Biochemist: The target is a DUF1827 family protein from Lactobacillus.

Target sequence: MKLTNLLQLINNLNQNINFFIRINDTRLPLSKITITNTECLIYPGKKALTKAQILSLIKNLHHKGISLKIVDKEKRIPIYGIQINLEKSIVTLV

Starting nanobody, numbered sequentially along the chain: QVQLVETGGGLVQPGGSLRLSCTASGFTFSSYAMNWVRQAPGKGLEWLSGILDNGGLTYYADSVKGRFTISRDNAKNTLYLQMNSLQPDDTAVYFCAKGPGNFLFFQPIPDSIDYWGQGTQVTVSS

Structural biologist: Every structure here is a model, and every binding outcome is predicted from it rather than measured.

Biochemist: Is predicted binding preserved in the nanobody's L52→N/Y59→H variant?

Structural biologist: No, it's greatly reduced. In the starting CDR2, Y59 rests against target L9, while L52 grazes target I84 and L86. The variant has no reliable pose. More polar side chains may suit this hydrophobic patch poorly, but I can't separate the two effects.

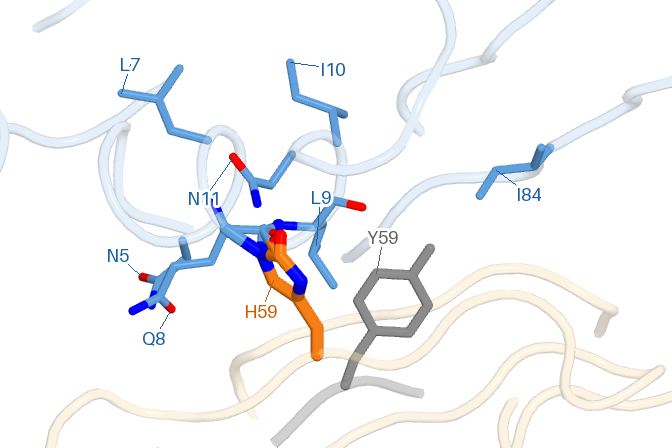
Binder Y59→H near target Q8, L9 and I84, with the old side chain gray, the new one orange and target residues blue. Here and below, any dashes link polar atoms that lie close in one sampled model; the discussion ignores those that don't recur across predictions.

Biochemist: Any predicted binding penalty from Y59→V/P108→L/P110→Y?

Structural biologist: Yes, a large one, and the model can't place the binder with confidence. Valine probably falls short of target L9, which Y59 reaches. In CDR3, P110 lies against target Y80 and P108 brushes it, so replacing both prolines could also disturb the loop's shape.

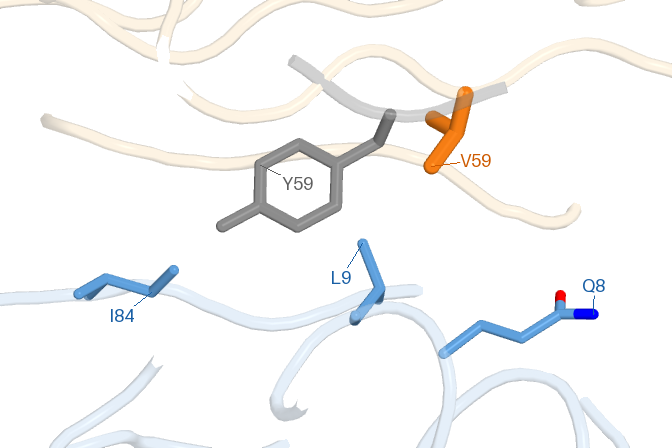
Binder Y59→V with target Q8, L9 and I84.

Biochemist: Where does Y59→W/P100→D land relative to the starting design?

Structural biologist: Above it in the predictions, so it becomes the incumbent. W59 keeps the packing on target L9, adds a hydrogen bond to its backbone and reaches target I84. That suits an indole, a broad hydrophobic ring with an NH donor. D100 bonds to target Q83 through its own backbone, as proline does. Elsewhere, binder Q107 gains a hydrogen bond to the target's M1 backbone, and binder P110 loses its packing on target Y80. The contacts point toward tryptophan, but aspartate may contribute.

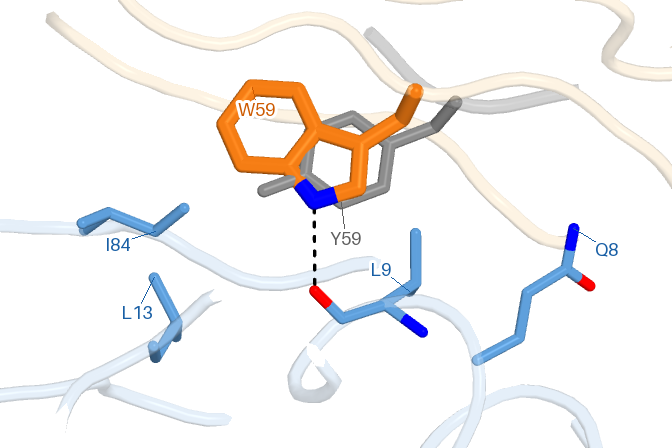
Binder Y59→W with target Q8, L9, L13 and I84.

Biochemist: Is modeled binding preserved when L104→F/S112→D is added?

Structural biologist: No, it's reduced. CDR3 position 104 keeps its backbone hydrogen bond with target I82, but the phenylalanine leans on target I84 instead of I82. Binder S112 sits against target Y80, whereas aspartate finds no lasting partner. Either the shifted packing or a charge beside that aromatic ring could be responsible.

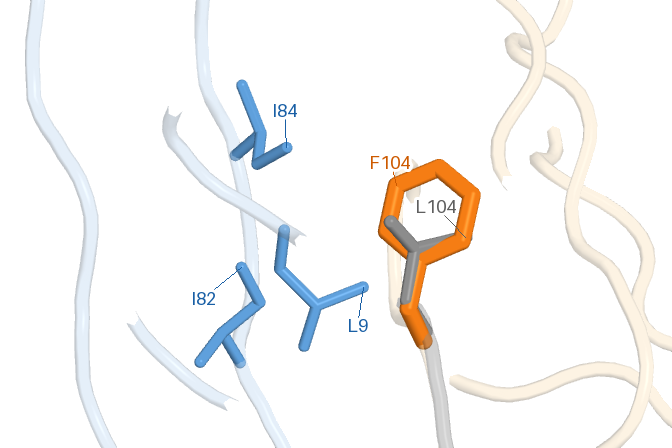
Binder L104→F with target L9, I82 and I84.

Biochemist: Is any binding penalty expected from W59→A/F105→T?

Structural biologist: Yes, a severe one, with no dependable pose. Alanine has neither the ring that covers target L9 and I84 nor the side-chain donor for L9's backbone. Binder F105 only skims target Y80, so I suspect the missing tryptophan, although F105 might help support CDR3.

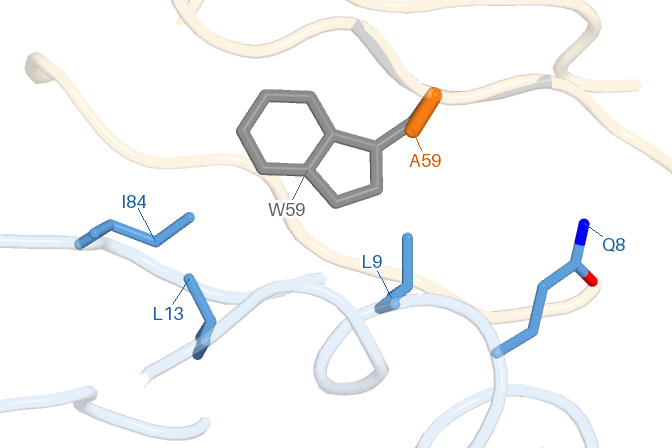
Binder W59→A, overlaid on the earlier design's pose, with target Q8, L9, L13 and I84.

Biochemist: Where does T58→P/W59→Y/L104→I land relative to the incumbent?

Structural biologist: Below it, by prediction. Y59 still contacts target L9 and I84 but lacks tryptophan's hydrogen bond. I104 keeps the backbone bond with target I82 while losing leucine's packing there. Binder position 58 makes no stable target contact either way, so any effect of the proline is probably indirect.

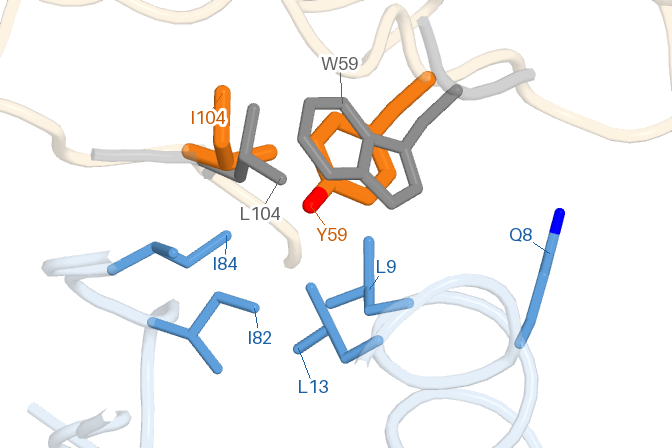
Binder L104→I and W59→Y with target L9, I82 and I84.

Biochemist: Is predicted binding preserved in L52→Y/F106→R/S112→W?

Structural biologist: Preserved and improved, and all three mutations carry forward. Y52 packs against target I84 and L86 and hydrogen-bonds to the L86 backbone, where leucine hardly reaches. R106 retains phenylalanine's packing on target M1, N5 and L9 and its backbone bond with Y80, and adds a hydrogen bond to target Q8. Arginine's long stem and polar tip suit that mixed surface. W112 extends serine's contact with target Y80 to V94.

Binder L57 also settles against target L86, and binder P108 and P110 against target Y80. Meanwhile, binder N102 and L104 lose their packing and Q107 its hydrogen bond. No single mutation can take the credit.

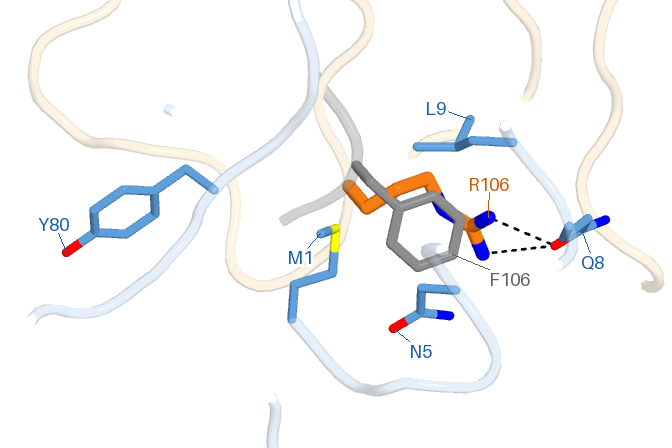
Binder F106→R with target M1, N5, Q8, L9 and Y80.

Biochemist: Any modeled binding penalty from R106→F/W112→D?

Structural biologist: Yes, a penalty. F106 keeps the packing and backbone bond but can't hydrogen-bond to target Q8. D112 gives up tryptophan's contacts with target Y80 and V94. Aspartate again finds no steady partner there, though either loss could matter.

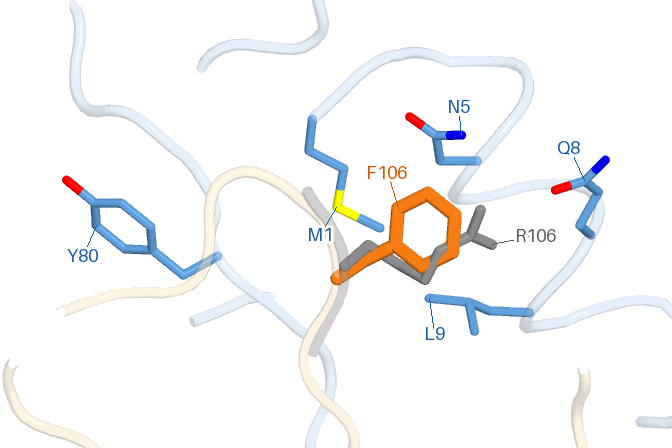
Binder R106→F with target M1, N5, Q8, L9 and Y80.

Biochemist: How does W59→Y/F103→V/L104→I rank against the incumbent?

Structural biologist: Far below it in the predictions, without a convincing pose. In the incumbent's CDR3, F103 spans target G81, I82, Q83 and V94, next to the backbone bond from binder L104 to target I82. Valine is probably too small to cover that strand surface. The variant also removes the indole that bonds to target L9, so the cause may be shared.

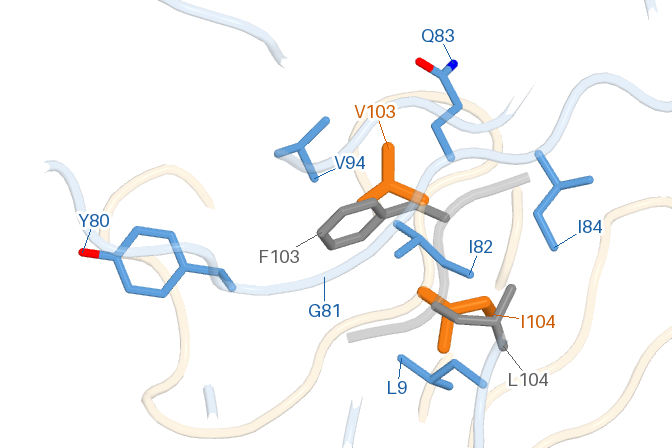
Binder F103→V and L104→I with target L9, Y80 through I84, and V94.

Biochemist: Is binding expected to be preserved with T58→A/F103→L/P110→L?

Structural biologist: No, it's predicted to fall sharply, and no clear pose emerges. Leucine is hydrophobic but lacks the flat face F103 offers the target's strands. The variant also replaces P110, which rests on target Y80, and T58, which just brushes target N12. The aromatic ring may matter, but it isn't isolated here.

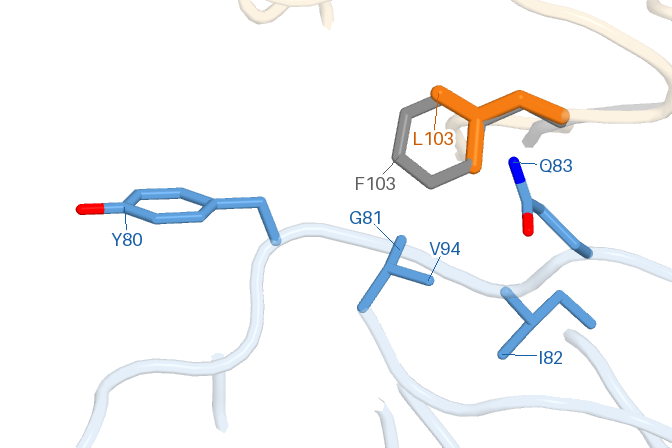
Binder F103→L with target Y80, G81, I82, Q83 and V94.

Biochemist: Does Y52→Q/R106→I carry any predicted binding penalty?

Structural biologist: Yes, a heavy one, and the binder's placement becomes uncertain. Glutamine removes the ring lying against target I84 and L86. Isoleucine can't reproduce arginine's hydrogen bond to target Q8, and its branching near the backbone might disturb the pairing with target Y80.

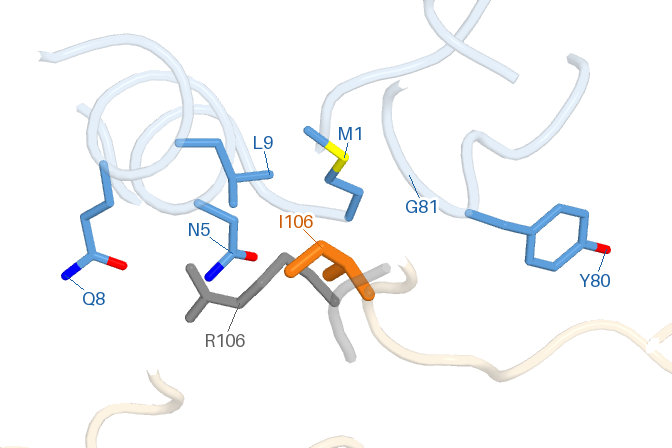
Binder R106→I with target M1, N5, Q8, L9 and Y80.

Biochemist: Where does Y52→L/D100→P/R106→F land?

Structural biologist: Far below the incumbent, as modeled. L52 only grazes target L86, and binder L57 loses its packing there. F106 keeps the backbone bond with target Y80 but loses the bond to Q8 and, this time, the packing on M1, N5 and L9. P100 still bonds to target Q83, and binder N102 regains packing on target I84. These reversions come together, so I can't assign the cost to one.

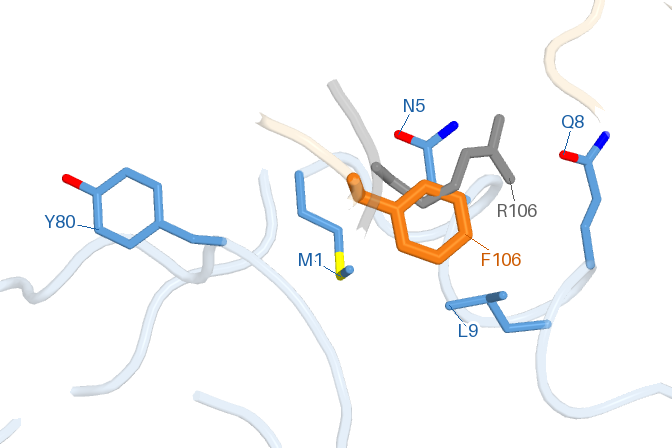
Binder R106→F with target M1, N5, Q8, L9 and Y80.

Biochemist: Is computed binding preserved in the Y32→N/Y52→L variant?

Structural biologist: Preserved and improved, making this the incumbent. L52 gives up tyrosine's hydrogen bond and only lightly touches target I84 and L86. Binder L57 loses its packing on target L86, while binder N102 regains it on I84. Position 32, in CDR1, has no persistent target contact before or after. The contacts don't explain the gain, but they show that Y52's interactions are dispensable here.

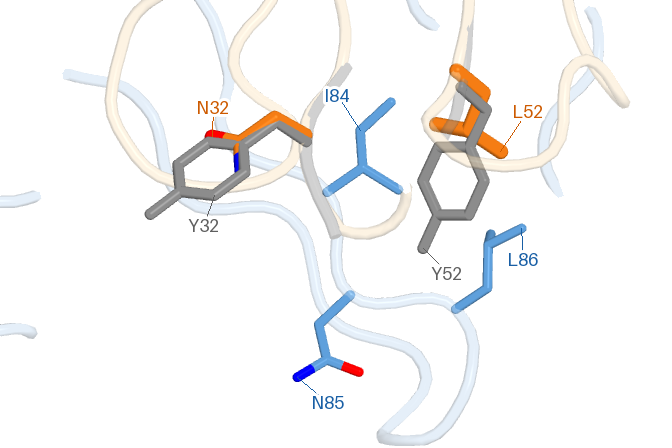
Binder Y52→L and Y32→N with target I84, N85 and L86.

Biochemist: Any predicted binding penalty from L57→A/Q107→T?

Structural biologist: Yes, a large one. L57 in CDR2 skims target N12 and L13, and Q107 in CDR3 skims target M1 and N5. Neither shorter replacement keeps a steady contact. Such light touches don't readily explain so large a drop; altered loop shape is one possibility.

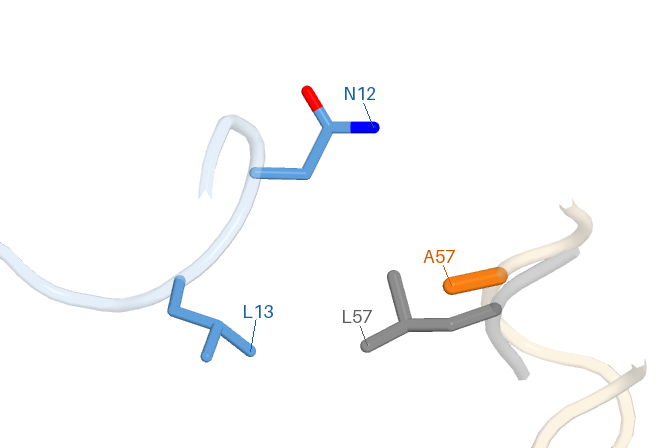
Binder L57→A with target N12 and L13.

Biochemist: Where does D100→A/P108→A stand relative to the incumbent?

Structural biologist: Far below it in predicted binding. A100 retains the backbone hydrogen bond to target Q83, but A108 loses proline's contact with target Y80, and binder P110 loses its packing there too. Binder Q107 gains packing on Y80 and hydrogen bonds to the target's M1 and Y80 backbones, apparently without compensating. P108 may hold the loop against that ring, though removing aspartate's charge could also count.

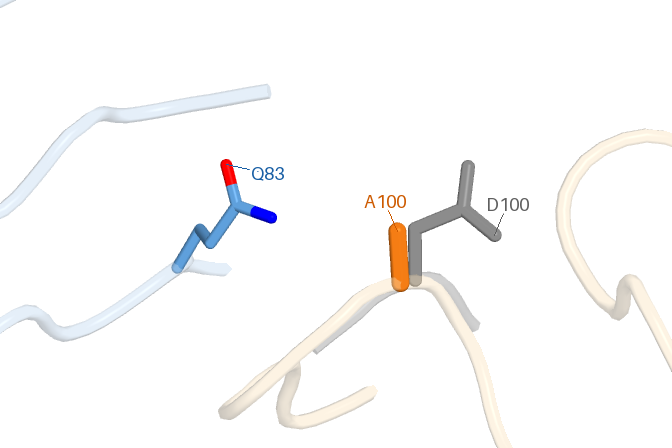
Binder D100→A with target Q83.

Biochemist: Does L52→F/F103→I/L104→Y preserve modeled binding?

Structural biologist: No, it's much reduced, with no trustworthy pose. Isoleucine replaces the ring covering target G81, I82 and V94. Bulky rings also arrive at binder 104, whose backbone pairs with target I82, and at 52, near target I84 and L86. Crowding is possible, and the result matches the other variants lacking F103.

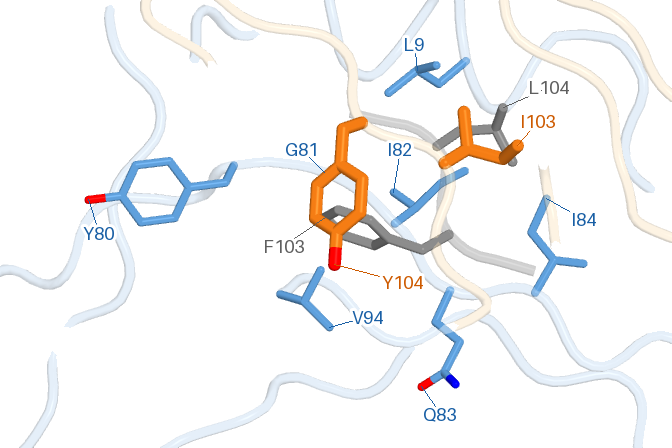
Binder F103→I and L104→Y with target L9, Y80 through I84, and V94.

Biochemist: Any computed binding penalty from L104→I/R106→F?

Structural biologist: Yes, a penalty. The backbone bonds with target I82 and Y80 survive, and F106 still lies against target N5 and L9. The visible loss is arginine's hydrogen bond to target Q8, which suggests that bond is useful, although isoleucine may have its own cost.

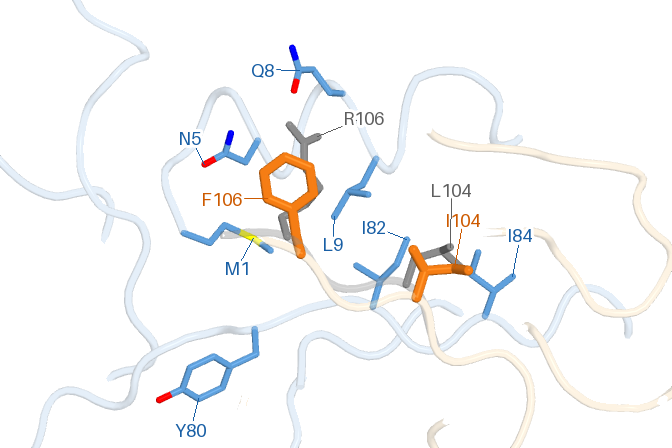
Binder R106→F and L104→I with target N5, Q8, L9, Y80 and I82.

Biochemist: Which design is best overall?

Structural biologist: The one carrying Y32→N/Y59→W/P100→D/F106→R/S112→W, with position 52 back to leucine. It is predicted to bind far better than the start, and its interface is modeled with confidence.

Final sequence: QVQLVETGGGLVQPGGSLRLSCTASGFTFSSNAMNWVRQAPGKGLEWLSGILDNGGLTWYADSVKGRFTISRDNAKNTLYLQMNSLQPDDTAVYFCAKGDGNFLFRQPIPDWIDYWGQGTQVTVSS

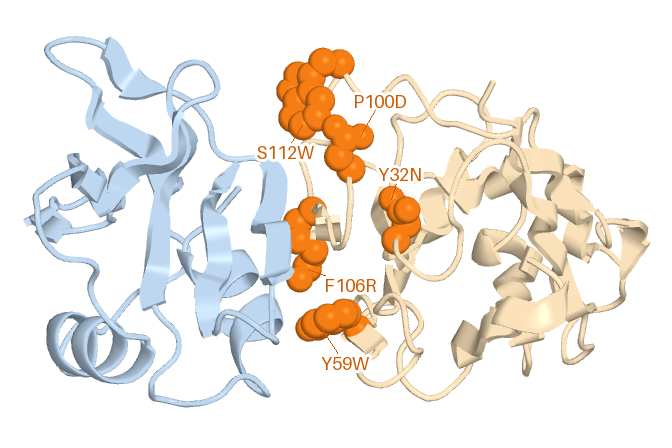
The final complex, with the target pale blue, the binder pale orange and side chains that differ from the start as orange spheres.

Biochemist: So what does this target want from a binder?

Structural biologist: The predictions favor a CDR3 that pairs with the target's strand, backbone to backbone: binder N102 with target I84, L104 with I82, and R106 with Y80. Binder D100 adds a bond from its backbone to target Q83.

Around that pairing, they favor broad rings and well-placed donors. On the binder, that means tryptophan at 59 to cover target L9 and I84 and bond to L9's backbone, phenylalanine at 103 over target G81, I82 and V94, and arginine at 106 to lie along the target's helix and reach Q8. Binder P108, P110 and W112 gather around target Y80.

They disfavor variants with small residues at binder 59, aliphatic replacements at 103, purely hydrophobic replacements for R106 or aspartate at 112. The same goes for replacing L104 or the prolines at 108 and 110, or shortening L57 and Q107 together. Because every variant combines mutations, each preference for a single position remains an inference.